Target: bacterial acyl carrier protein, with the sequence MTTTEKVCELILELKKKNISPADLKPEALLVDDLNLDSLDFTELMVLAEDAFAIQIPLEDTESLKTIGDAVEYFDKRLAG

Starting antibody Fv (heavy chain H: and light chain L:, each numbered sequentially): VH: EVKLQESGPSLVKPSQTLSLTCSVTGDSVTDGFWSWIRQFPGNRLEYMGFVLRRGATAYNPSLKSRISITRDTSKNQYYLDLNSVTTEDTAVYYCANVPFEYWGQGTTVTVSS VL: DIELTQSPATLSVTPGNSVSISCRASQSYVDIRGRHLLFWYQQKSHESPRLLIKYVSESVSGIPSRFSGSGSGTDFTLSINSVETEDLAVYFCQQELGTLVTFGGGTKLEIK

All structures and binding effects described here are computed predictions and would need to be confirmed by experiment.

## Step 1: H:L52Q

With H:L52Q in CDR-H2, predicted affinity was far lower than for the starting design. The leucine had packed against E43 and V46 on a target helix. The glutamine variant could not be placed reliably on the target, so its contacts were unknown. A polar amide was probably a poor substitute for a hydrocarbon side chain lying against a valine and the aliphatic stem of a glutamate. The starting design remained the running best.

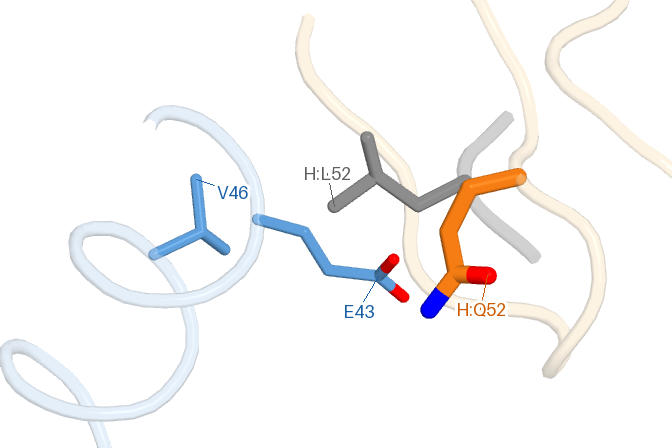
H:L52Q laid onto the starting design's pose near target E43 and V46, with the old side chain in gray, the new one in orange and target residues in blue. These views use one predicted model apiece and draw its polar contacts as dashes; some don't hold up in repeat predictions, and the text doesn't count them.

## Step 2: H:F33Y

The CDR-H1 substitution H:F33Y was predicted to be about neutral. Tyrosine kept the phenylalanine's packing on target L39 and E43 and added a hydrogen bond to E43.

Around it, H:R53 lost its salt bridge and packing with E43 but gained a hydrogen bond to the backbone of target L14. H:R54 came to rest against E43 and H:V98 against L39, while L:R33 no longer packed on target D37. These gains and losses may have roughly canceled, and the substitution was not kept.

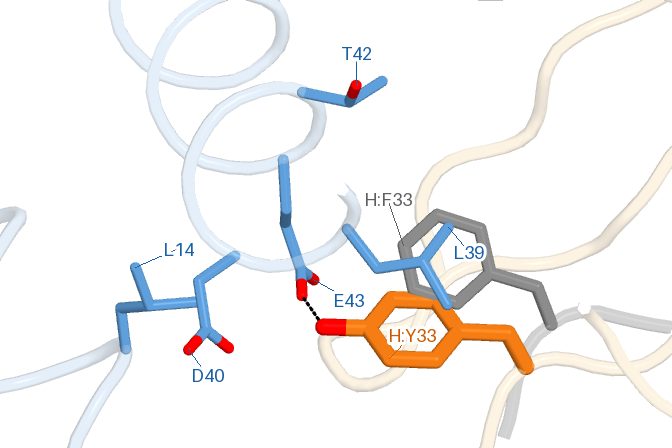
H:F33Y with target L14, L39, D40, T42 and E43.

## Step 3: H:A56K

Predicted binding was improved by H:A56K in CDR-H2. The alanine had only grazed target V46, whereas lysine was long enough to pack against target D50 and form a salt bridge with it. Both the extra reach and a positive charge facing an acidic surface could have helped, and this comparison did not separate them. The variant became the running best.

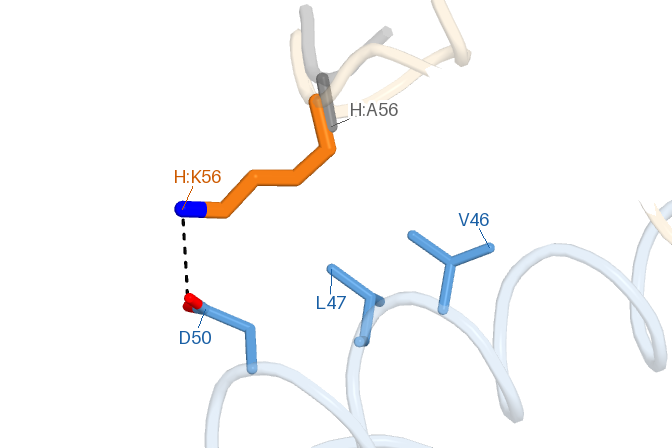
H:A56K with target V46, L47 and D50.

## Step 4: H:F33Y

H:F33Y was tried again, now alongside H:K56, and left predicted binding essentially unchanged. In this background the phenylalanine packed on target L39, T42 and E43. Tyrosine gave up T42, kept the other two, and made hydrogen bonds to E43 and the backbone of L39. H:V98 again gained packing on L39.

In two backgrounds, then, the added hydroxyl found partners without a net benefit, perhaps because its hydrogen bonds only replaced those it would otherwise make with water. H:F33 stayed.

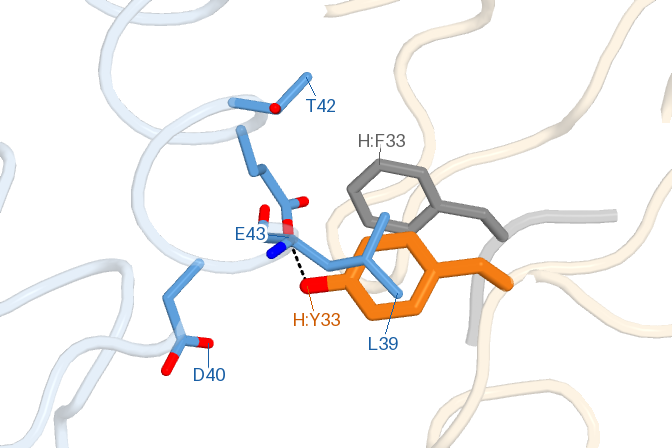
H:F33Y with target L39, D40, T42 and E43.

## Step 5: L:R33Y

The calculation disfavored L:R33Y in CDR-L1. Like the arginine, the tyrosine packed on target V31 and D37 and donated a hydrogen bond to the backbone of L36. Elsewhere, H:R54 lost its packing on target L47 and bonded to the backbone of E13. L:I32 exchanged target L30 for L36, and L:D31 gained a hydrogen bond to target S38.

The contacts offered no clear explanation for the decline. One possibility was the removal of a positive charge beside the acidic D37, even though no salt bridge had been seen there. Arginine was retained.

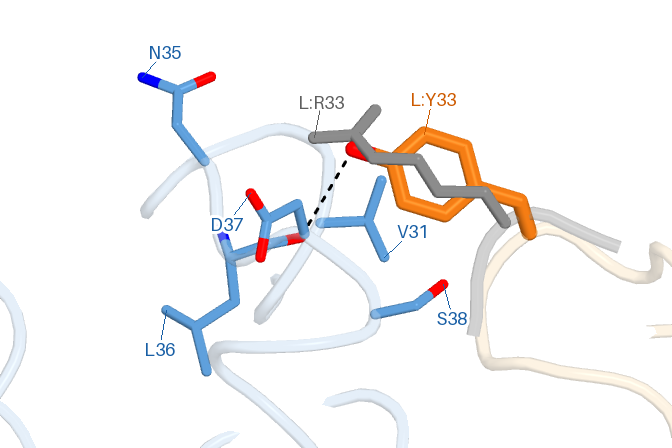
L:R33Y with target V31, N35, L36, D37 and S38.

## Step 6: L:Y29T and L:I32T

The CDR-L1 pair L:Y29T and L:I32T ranked far lower than the running best. L:Y29 had lain against target L58, and L:I32 against a hydrophobic patch made of target L30, V31 and F41. No dependable binding geometry emerged for the double variant.

Threonine is smaller than either original residue and more polar than isoleucine, so the pair probably removed much of the light chain's nonpolar contact. The loss could not be assigned to either substitution alone, and both were dropped.

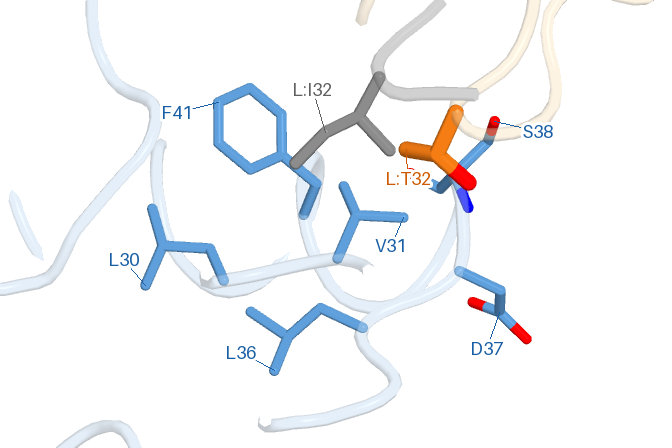
L:I32T, one of the two substitutions, with target L30, V31, L36, D37, S38 and F41.

## Step 7: L:G98P

Predicted affinity was lower with L:G98P in CDR-L3. Glycine had made only glancing contact with target T42 and L58. Proline packed on target F41 and L58, and its backbone formed a hydrogen bond to T42. New packing also appeared between H:F50 and T42, H:R54 and target E13, and L:I2 and L58.

However, H:R53 lost its backbone hydrogen bond to target E43, and H:K56 stopped packing on target D50. The rigid proline may have strained the loop or shifted the antibody at the expense of CDR-H2. Despite the added contacts, the running best kept its glycine.

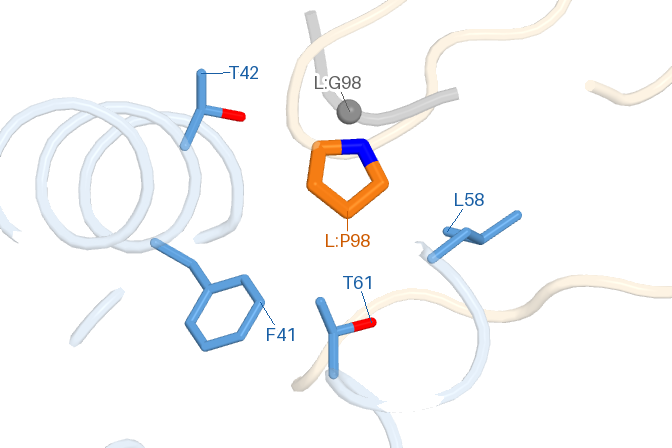
L:G98P with target F41, T42, L58 and T61.

## Step 8: H:G32N and H:V98I

Combining H:G32N in CDR-H1 with H:V98I in CDR-H3 made little difference to predicted binding. Neither glycine nor asparagine at H:32 touched the target consistently, and isoleucine at H:98 only brushed target L39, as valine had. The one addition was packing of H:R54 on target E13. Both positions seemed too peripheral for these modest changes to matter, and neither substitution was carried forward.

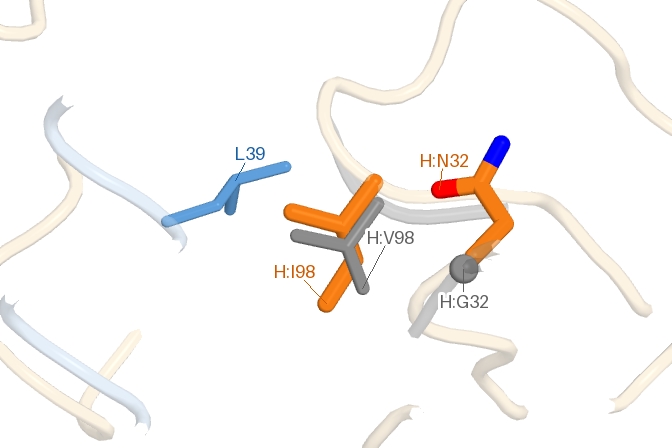
H:V98I and H:G32N with target L39.

## Step 9: H:R54L

H:R54L in CDR-H2 was predicted to be beneficial. The arginine had formed a salt bridge with target E13, packed on L47 and hydrogen bonded through its backbone to E43. Leucine gave up the salt bridge, kept the other two interactions and packed on E13. Nearby, H:K56 gained contact with L47.

An exposed salt bridge can be worth little once the costs of desolvating and ordering a long side chain are paid. A compact nonpolar residue probably suited the surface around L47 better. This variant became the running best.

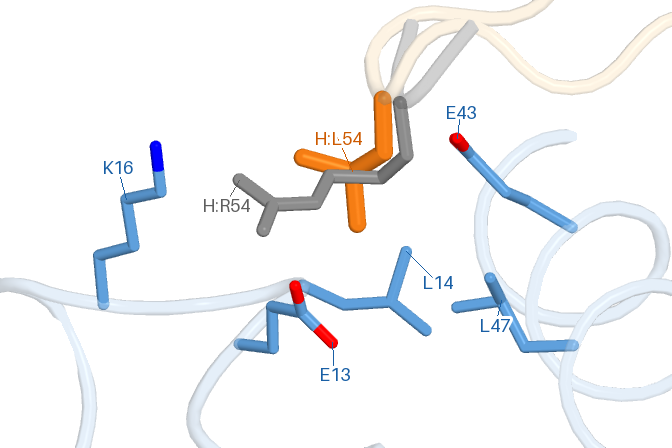
H:R54L with target E13, L14, K16, E43 and L47.

## Step 10: H:L54D

At the same position, H:L54D sharply reduced predicted binding. Leucine's packing on target E13 and L47 disappeared, as did its backbone hydrogen bond to E43, and the aspartate sat close to the negative charges of both glutamates. H:R53 gained packing on E43 but lost its own backbone hydrogen bond to it, and H:F33 lost contact with target T42.

Charge repulsion together with lost nonpolar contact was the likely cause. Of the three residues seen at H:54, the calculation placed leucine first, arginine second and aspartate last. Leucine stayed.

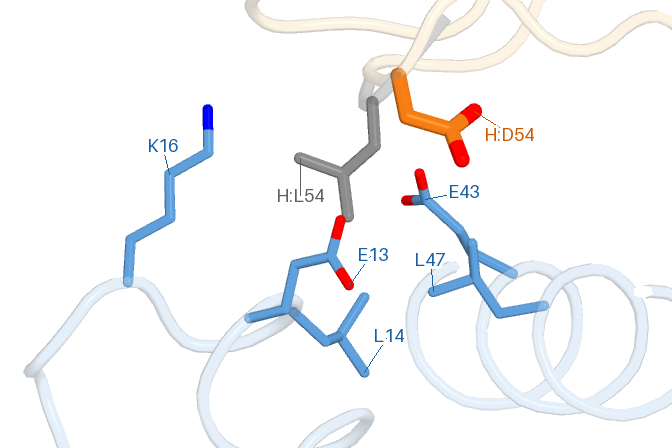
H:L54D with target E13, L14, K16, E43 and L47.

## Step 11: H:R53F

H:R53F, also in CDR-H2, was strongly disfavored by the calculation. The arginine had formed salt bridges with both target D40 and E43. Phenylalanine preserved only the backbone hydrogen bond to E43 and made no packing contact in return. H:F33 also lost target T42, and L:R33 lost target D37.

The two neighboring arginines thus appeared to have different roles. The one at H:54 could give way to a hydrophobic residue, while the one at H:53, paired with two carboxylates, seemed to be needed for its charge. H:R53 was retained.

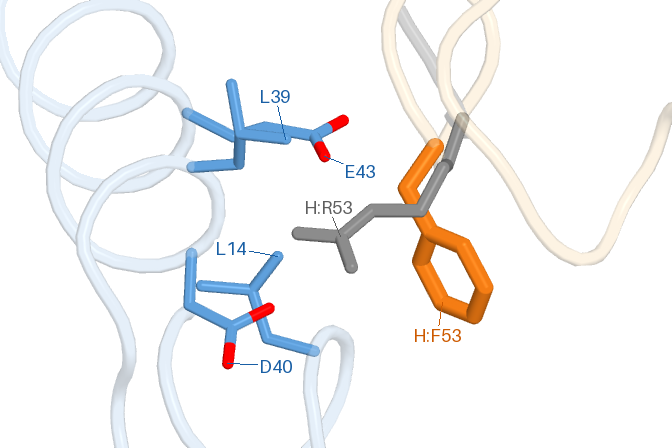
H:R53F with target L14, L39, D40 and E43.

## Step 12: H:K56L

The H:K56L variant ranked about level with the running best. Lysine had packed on target V46, L47 and D50 and formed a salt bridge with D50. Leucine kept all three packing contacts without the salt bridge.

This suggested that lysine's advantage over alanine in step 3 need not have come from charge alone. A flexible aliphatic side chain large enough to reach this helix may have been sufficient. With no gain predicted, lysine remained.

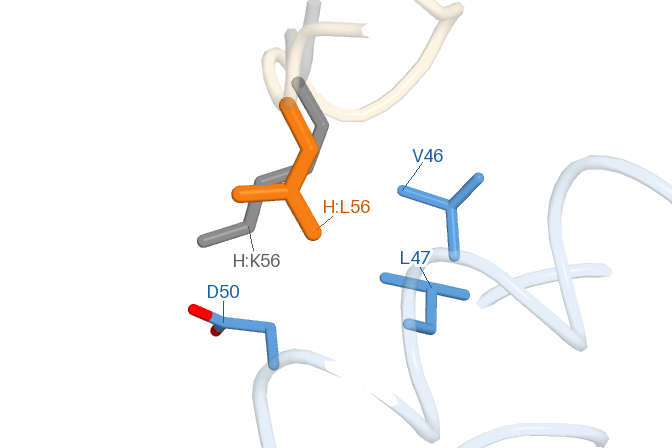
H:K56L with target V46, L47 and D50.

## Step 13: L:I32F and L:R33H

Predicted binding was reduced when L:I32F and L:R33H were made together in CDR-L1. Phenylalanine kept isoleucine's packing on target V31 and F41 but missed L30. Histidine kept only V31, losing arginine's packing on target D37 and its hydrogen bonds to N35 and the backbone of L36. L:D31 switched from packing on target S38 to hydrogen bonding with it.

The shorter, mostly neutral histidine probably could not engage the target loop as arginine had, and the flat phenyl ring may have fitted the hydrophobic patch less well. Their separate effects were unknown, and neither was kept.

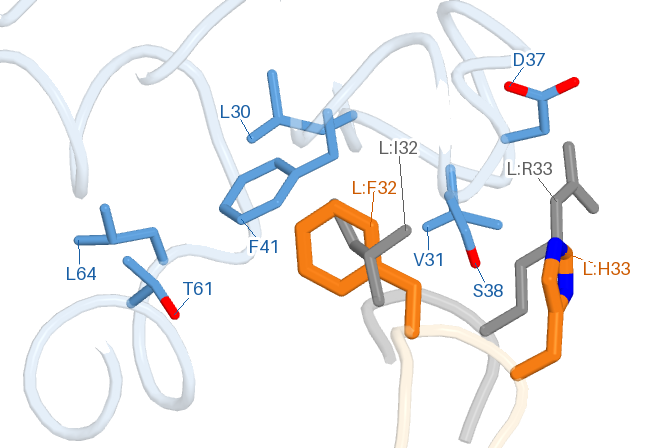
L:I32F and L:R33H with target L30, V31, D37, S38, F41, T61 and L64.

## Step 14: H:L52I and L:L37D

Predicted affinity was higher with H:L52I in CDR-H2 and L:L37D in CDR-L1. Isoleucine kept leucine's packing on target E43 and V46 and extended it to L47. H:R53 gained packing on E43, while H:K56 lost V46 and L47 but stayed on target D50. At L:37, leucine and aspartate alike made only marginal contact with target S38.

Unlike the glutamine of step 1, isoleucine kept H:52 hydrophobic, and its different branching may have fitted the helix better. The visible changes clustered there, but neither substitution was tested alone, so the gain could be credited only to the pair. Both entered the running best.

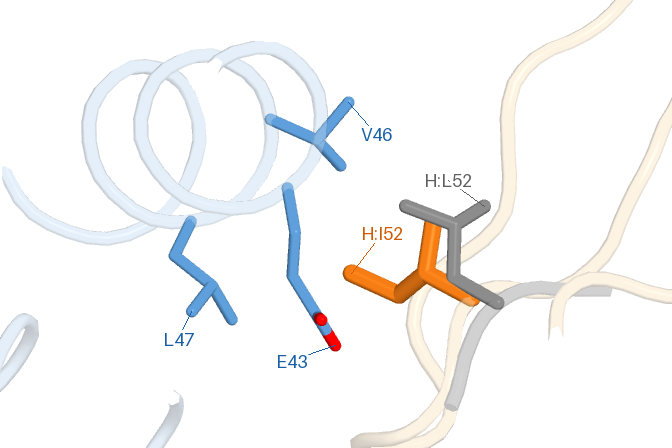
H:L52I, one of the two substitutions, with target E43, V46 and L47.

## Step 15: H:K56Y

H:K56Y was predicted to be deleterious. Lysine had packed on target D50 and formed a salt bridge with it. Tyrosine lost the salt bridge and packed on target V46, L47 and D50, while H:L54 lost contact with target L14.

The missing charge was unlikely to be the whole explanation, since leucine had been tolerated here in step 12, although in an earlier background. The bulky ring may have crowded the site shared with H:I52 and H:L54. Lysine was kept.

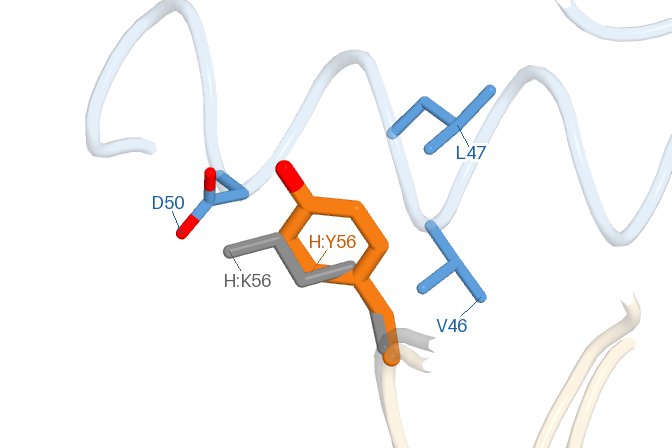
H:K56Y with target V46, L47 and D50.

## The final design and what the target wants

The overall best was the design from step 14. It carried H:L52I, H:R54L, H:A56K and L:L37D, had a confidently modeled interface, and ranked far higher in predicted binding than the starting design.

Final sequence: VH: EVKLQESGPSLVKPSQTLSLTCSVTGDSVTDGFWSWIRQFPGNRLEYMGFVIRLGKTAYNPSLKSRISITRDTSKNQYYLDLNSVTTEDTAVYYCANVPFEYWGQGTTVTVSS VL: DIELTQSPATLSVTPGNSVSISCRASQSYVDIRGRHDLFWYQQKSHESPRLLIKYVSESVSGIPSRFSGSGSGTDFTLSINSVETEDLAVYFCQQELGTLVTFGGGTKLEIK

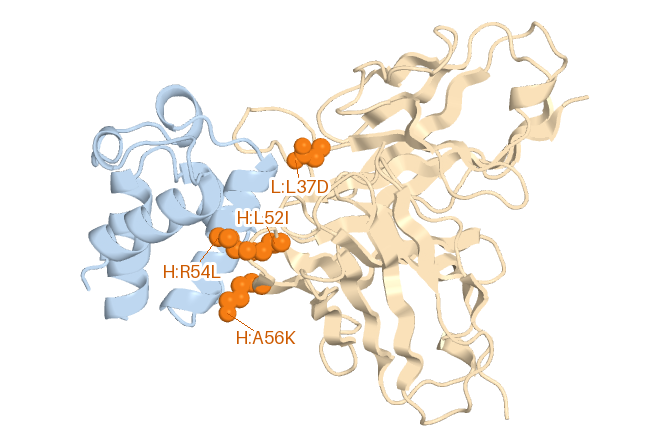
The final complex, with the target in pale blue, the binder in pale orange and the side chains that differ from the start as orange spheres.

On the heavy chain, the predictions favored a CDR-H2 that combined a well-placed positive charge with aliphatic packing. H:53 called for arginine, bridging target D40 and E43. H:52 suited leucine or isoleucine against E43 and V46, and H:54 suited leucine against E13, L14 and L47. At H:56, lysine and leucine served about equally in reaching D50. In CDR-H1, an aromatic ring at H:33 covered L39 and E43, with no benefit from a hydroxyl.

On the light chain, the calculation favored the original contact residues: L:I32 on the target's L30, V31 and F41 patch, L:R33 along its N35 to D37 loop, and L:Y29 on L58, although L:Y29 and L:I32 were changed only in pairs. L:D31 on S38 and L:L97 on L58 were never varied.

The predictions argued most strongly against a polar amide at H:52, a negative charge at H:54, loss of the arginine at H:53, and threonines at both L:29 and L:32. They also disfavored tyrosine at H:56, proline at L:98 and the ring-bearing replacements tried at L:32 and L:33. Extra contacts were not enough in themselves, and the favored designs covered the target's nonpolar surface while preserving the salt bridges to D40 and E43.